# Redesigning a minibinder for a PASTA domain-containing protein

The target is a PASTA domain-containing protein from Dactylosporangium, or possibly one domain of it. Every structure and binding outcome here comes from computational prediction, with nothing measured experimentally.

Target sequence: MVLAVGLSAGCTTDPRKATRKVDDAVATALGIPVAELAAAGVRSDPGSMPIPCLDACPTAQVELPARGGDRADWLPLPVLERLVAAGYAVEATQEPFGAPSPGPAGTDDVAACRRVLPAGGSCTLRKQVLIRLQVYGDTFGIRADGG

Starting binder: GDRELLIEIGKAIVEIAKEIDPNAEIKVKIRESESGDLRLNIYIKQEDDERIAEIYIDIEIFTSFLGKRYLNIYVTYDDGKRRLYPFIRIPLPN

Predicted complex (target, then binder):
Amino acid sequence: MVLAVGLSAGCTTDPRKATRKVDDAVATALGIPVAELAAAGVRSDPGSMPIPCLDACPTAQVELPARGGDRADWLPLPVLERLVAAGYAVEATQEPFGAPSPGPAGTDDVAACRRVLPAGGSCTLRKQVLIRLQVYGDTFGIRADGG
Amino acid sequence: GDRELLIEIGKAIVEIAKEIDPNAEIKVKIRESESGDLRLNIYIKQEDDERIAEIYIDIEIFTSFLGKRYLNIYVTYDDGKRRLYPFIRIPLPN
Repeated sequence: MVLAVGLSAGCTTDPRKATRKVDDAVATALGIPVAELAAAGVRSDPGSMPIPCLDACPTAQVELPARGGDRADWLPLPVLERLVAAGYAVEATQEPFGAPSPGPAGTDDVAACRRVLPAGGSCTLRKQVLIRLQVYGDTFGIRADGG
Repeated sequence: GDRELLIEIGKAIVEIAKEIDPNAEIKVKIRESESGDLRLNIYIKQEDDERIAEIYIDIEIFTSFLGKRYLNIYVTYDDGKRRLYPFIRIPLPN
């Protein structure tokens, strides 16, 4: 029974609504309906609610094979193209805190894609959704933060 | 276990942040995600006469589809002039 959640004064939020923006972002990246995200292995988290606690942003994320997966349209380039077509701006890659430089010597391929929202929540990414596309070894990660 | 690891990491990050800026505002939370994974969330605000910098750190212990464990560190840095989104993945023993 989850009645204890409803006893938090002023903090009853439908978790599906808290993750809606990041779920929409990952659904766009994968080219599937939101209803299919769980079956695709997407993990969603509503973050911290603003009840005497940290305002952690909602997230949605999945890891996929970087090569030879079941869906060719889930490879890094098609995903990036779908995000750009949906209006995401590709940001410069982050400056590393000791991360390797790009190149053949075992570096990550990372893209950050961002979309500004007309209205947003109170988390640290105020009124935006950030998607990190990360290729590391044989793994392609998609992570959306924000709201 | 994994919770104890995240606690020690959080303590280390807070100690380093306070050494860099003793006046930094720091908030720390260990929580369980909707899928049951442990997350360490750290918020750091640094403020001086010239700018306000906000740093958000989200750390999870992730197991890949090959069964390998990693510490995934997602950072968002924003000081009004630049936004940076580092990602650091550190292998963990199985």

The 94-residue minibinder lays its strands against a target surface of strands and loops. Binder R31, D37, E54, D58, E60 and R89 form salt bridges. Binder Y74 rests against target R132 and R143, while the neighboring backbone at V75 hydrogen-bonds to target R132. Each round mutates the running best, initially this design.

## Round 1

Y74E+R83E+P86M+R89M is predicted to be severely damaging. The variant cannot be placed reliably on the target. It gives up the binder's ring against target R132 and R143, and its salt bridge from R89 to target E63. Either loss could matter, but the mutations cannot be judged separately.

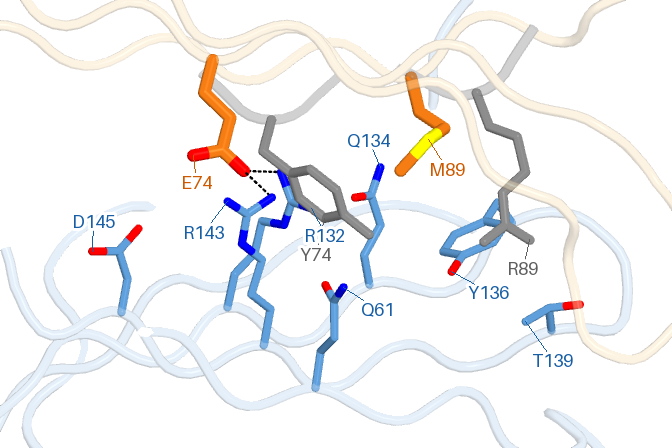
Y74E and R89M near target R132, Y136 and R143, with old side chains gray, new ones orange and target residues blue. Dashes in these pictures mark polar contacts in a single prediction; a bond that most other predictions lack is treated as absent in the text.

## Round 2

L84W is expected to hurt badly. The original leucine only grazes target Q94, and with tryptophan no dependable binding mode emerges. The bulky ring may crowd the interface or disturb its own loop.

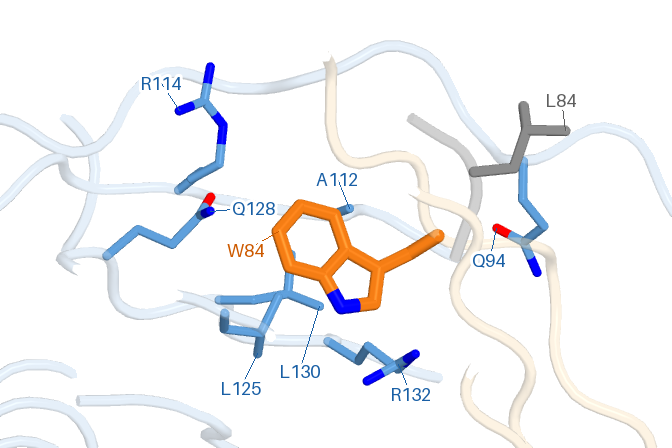
L84W overlaid on the earlier pose, near target Q94, L130 and R132.

## Round 3

F65Y+F87K+R89H is predicted to be harmless but no improvement, so it is set aside. The binder shifts, and its Y65 meets target P65. Binder K87 hydrogen-bonds to target T124 but approaches the like-charged R132, while binder H89 trades the salt bridge with target E63 for a hydrogen bond to Q134. Gains and losses may cancel.

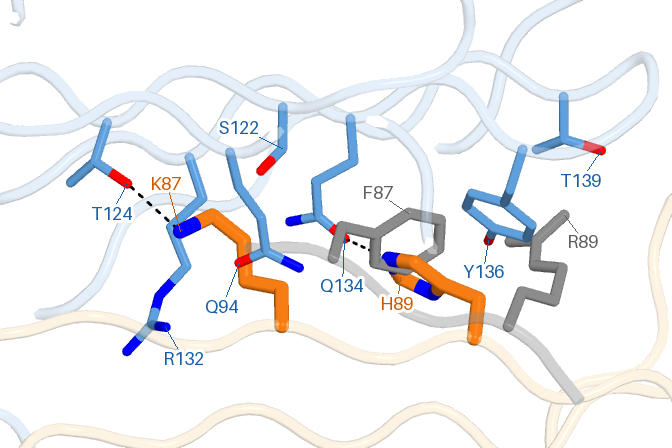
F87K and R89H near target T124, R132, Q134 and Y136.

## Round 4

Y85E scores far below the running best. The tyrosine lies against target A112 and L130, whereas the glutamate variant has no trustworthy pose. A charged carboxylate is probably a poor substitute for a ring on this nonpolar patch.

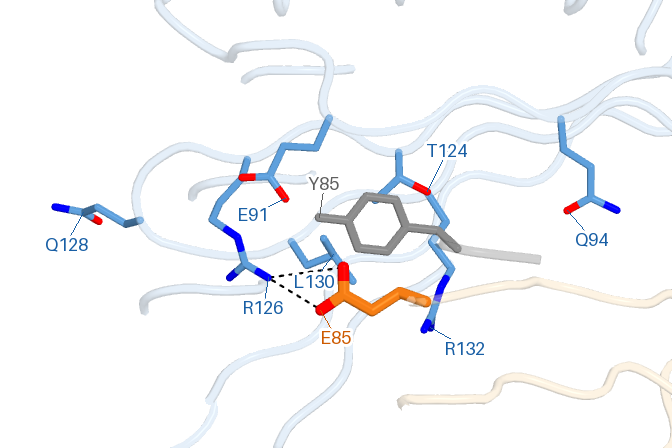
Y85E near target E91, R126, L130 and R132.

## Round 5

D58T is predicted to be tolerated, without a gain, and is not kept. Threonine loses the salt bridge to target R143, and the binder shifts to touch target Y136 and P100. That bridge seems dispensable when other contacts can compensate.

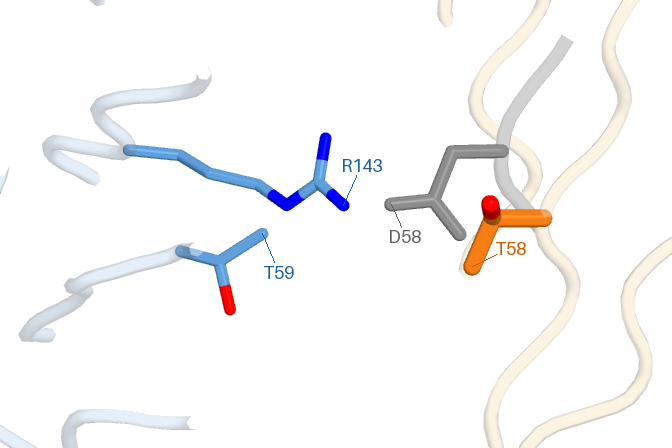
D58T beside target T59 and R143.

## Round 6

F65L is predicted to be helpful and becomes the running best. The phenylalanine only brushes target D138 and T139, and the leucine has no consistent partner, although binder Y74 now also reaches target Q134. The local contacts do not explain the gain.

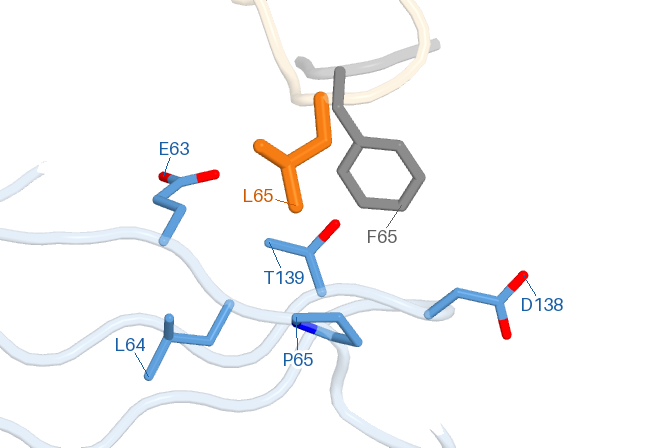
F65L near target P65, D138 and T139.

## Round 7

With Y74Q, the design is expected to be a much weaker binder. Glutamine still touches target R132 and R143 and hydrogen-bonds to Q134, but binder R39 loses its hydrogen bond to target Q61. A flat aromatic ring probably supports the arginine side chains better than a flexible amide does.

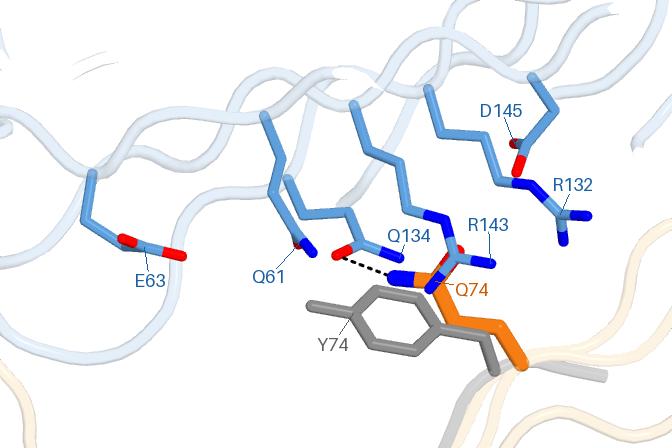
Y74Q among target R132, Q134 and R143.

## Round 8

D37E+D58A+N72A is predicted to be very harmful, and no credible complex forms in the model. The mutations lengthen the acid paired with target R43, remove the one paired with target R143, and trim an asparagine near target E63. Round 5 suggests that losing the R143 bridge is not the whole explanation.

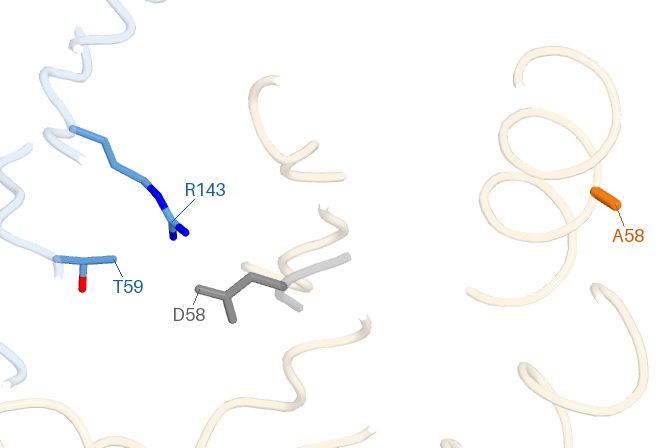
D58A overlaid on the earlier pose, beside target T59 and R143.

## Round 9

N41H+F62R+Y74F scores above the running best and replaces it. Binder H41 adds a hydrogen bond to the backbone of target D55. Binder F74 keeps the tyrosine's contacts, suggesting that the hydroxyl is unnecessary. Binder R62 sits by target R43, an unpromising pairing of positive charges. No single mutation can be credited.

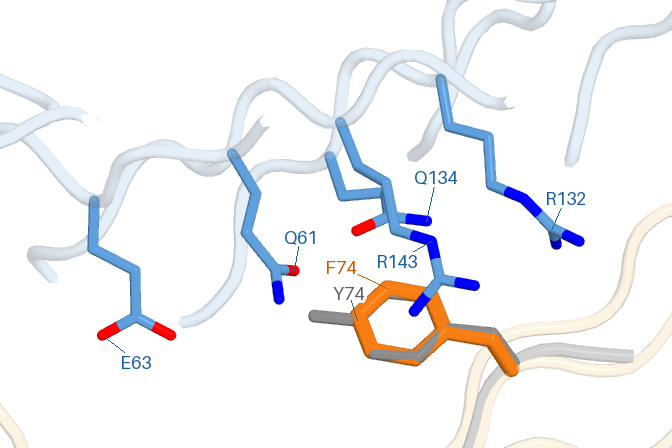
Y74F among target R132, Q134 and R143.

## Round 10

F74Q is expected to hurt greatly. Glutamine again hydrogen-bonds to target Q134, but hydrogen bonds disappear from binder E60 to target Q61, binder N72 to target E63, and binder V75 to target R132. The ring appears to hold the surrounding interface in place.

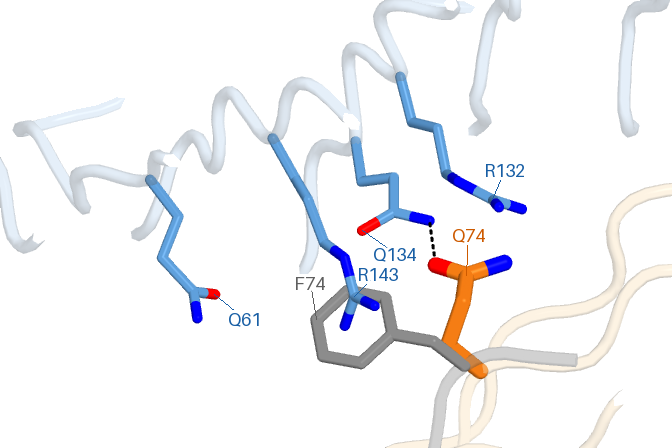
F74Q near target Q61, R132, Q134 and R143.

## Round 11

Y56F scores about level with the running best, which stands. The ring stays against target L54 but loses touch with C53, so the hydroxyl seems to contribute little.

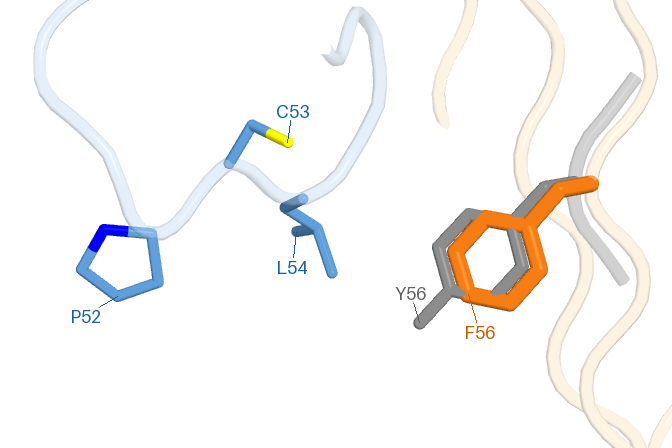
Y56F beside target P52, C53 and L54.

## Round 12

S35D+D58E+E60Q+N94Q is predicted to be highly damaging. The variant has no reliable placement. It alters the binder's partners for target R143 and Q61, at positions 58 and 60, along with loop residues that make little or no contact. Neutralizing binder E60 is a possible cause, but it is not tested alone.

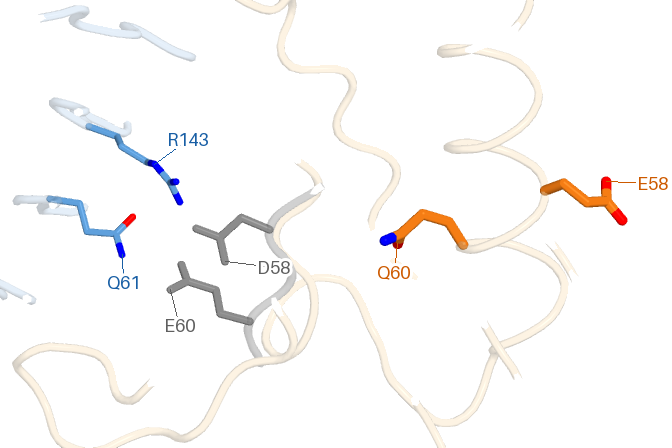
E60Q and D58E overlaid on the earlier pose, near target Q61 and R143.

## Round 13

S35D alone is predicted to be harmless, with no real benefit, and is not retained. Aspartate makes fuller contact with target R43 than serine does, but forms no salt bridge. It is unlikely to explain the previous result by itself.

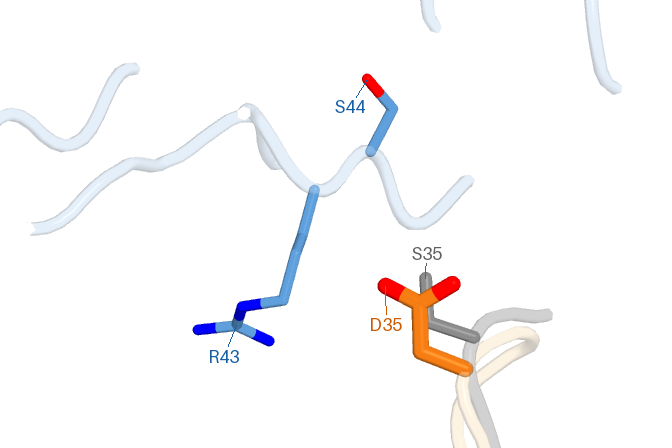
S35D beside target R43 and S44.

## Round 14

V75T is expected neither to help nor to hurt, so valine stays. The hydrogen bond to target R132 survives, as makes sense for a backbone contact when one beta-branched side chain replaces another.

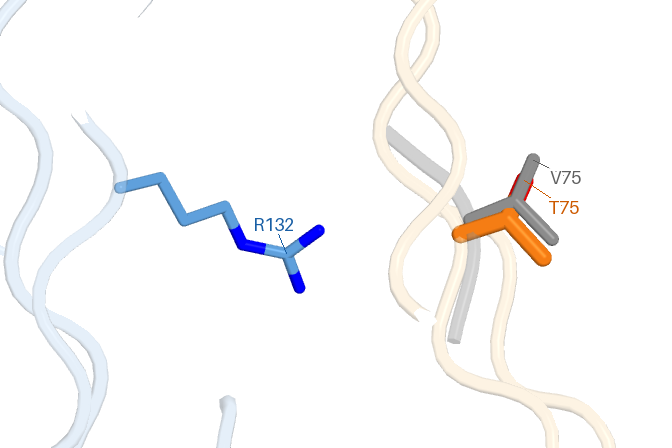
V75T beside target R132.

## Round 15

N72K is predicted to be strongly harmful. The asparagine hydrogen-bonds to target E63, and although lysine might seem a natural partner for that acid, the variant finds no convincing pose. The site may require a short polar group with the right geometry.

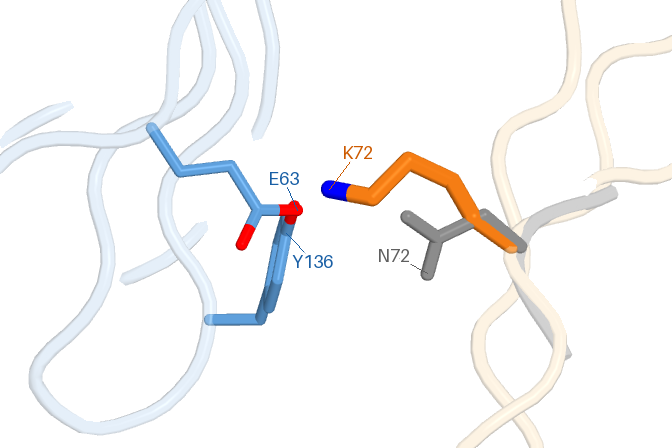
N72K overlaid on the earlier pose, near target E63 and Y136.

## Round 16

L65E scores much the same as the running best and is not adopted. In the current design the leucine touches target P65, while glutamate has no lasting contact. Perhaps the gain in round 6 comes from removing the aromatic ring rather than from anything specific to leucine.

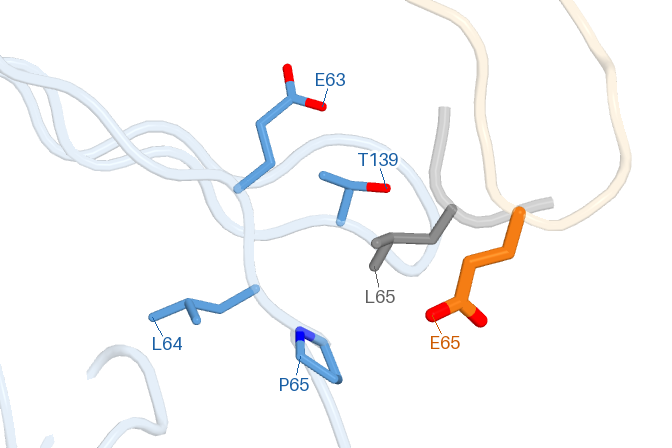
L65E near target E63, L64 and P65.

## Round 17

E34K+D37S+F74L+F87L is expected to give a far weaker binder. Binder K34 loses the contact with target P46, and binder S37 loses the salt bridge to target R43. Both new leucines touch target R132, but neither retains the contact with Q134. Losing the ring at binder position 74 fits the earlier pattern, though the blame may be shared.

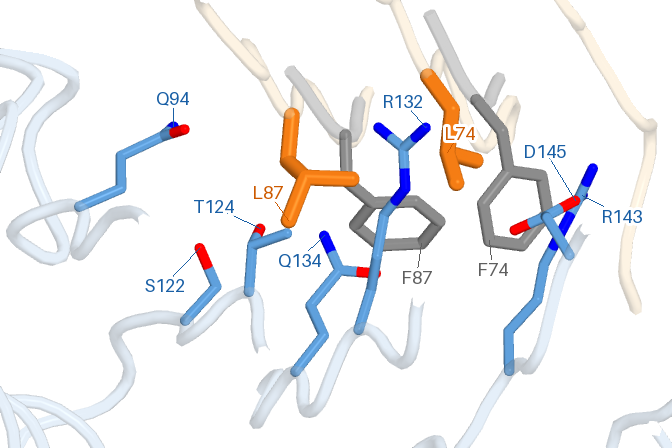
F74L and F87L near target Q94, R132, Q134 and R143.

## Round 18

E34P+S35D+R39K+D58E is predicted to be advantageous and becomes the running best. Binder P34 rests against target D45 as well as P46, and may stiffen its loop. Binder D35 touches target R43. Binder K39 keeps the salt bridge to target D45 but drops the hydrogen bond to T59, and binder E58 preserves the bridge to target R143. New contacts also reach target S48, I51 and P52. S35D is neutral alone, so the gain probably involves the other mutations.

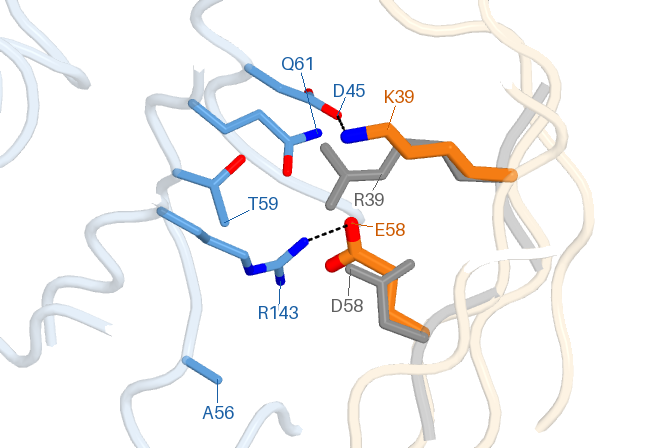
R39K and D58E near target D45, T59 and R143.

## The final design

The round 18 design is the overall best, carrying the mutations from rounds 6, 9 and 18. It scores far above the start and has a confidently predicted interface.

Final binder: GDRELLIEIGKAIVEIAKEIDPNAEIKVKIRESPDGDLKLHIYIKQEDDERIAEIYIEIEIRTSLLGKRYLNIFVTYDDGKRRLYPFIRIPLPN

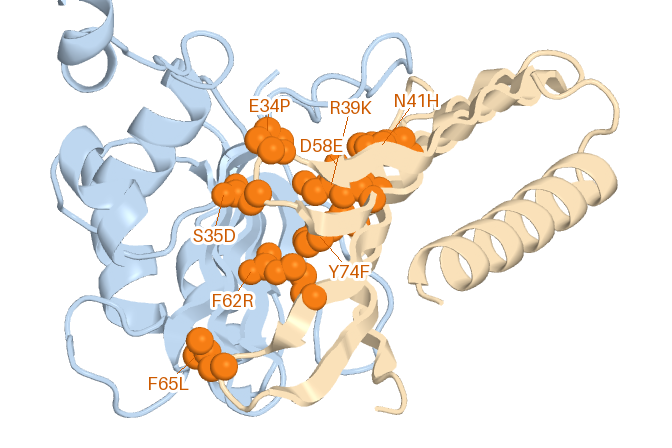
The final complex, with the target pale blue, the binder pale orange and side chains that differ from the start as orange spheres.

## What this target wants

The predictions most clearly favor an aromatic ring at binder position 74, either phenylalanine or tyrosine, against target R132 and R143. They also favor tyrosine at 85, beside target L130, and asparagine at 72, facing target E63. Binder position 75 contributes through its backbone and accepts valine or threonine.

The best-scoring design offers binder D37 to target R43, binder E58 to target R143, and binder R31 and K39 to target D45. It also keeps binder E60 by target Q61 and a ring at 56 against target L54. The individual importance of these contacts is less certain, and the acid at 58 appears replaceable. Binder position 65 does well with leucine or glutamate.

On the binder, the predictions argue against glutamine at 74, glutamate at 85, lysine at 72 and tryptophan at 84, each of which is predicted to be very damaging on its own.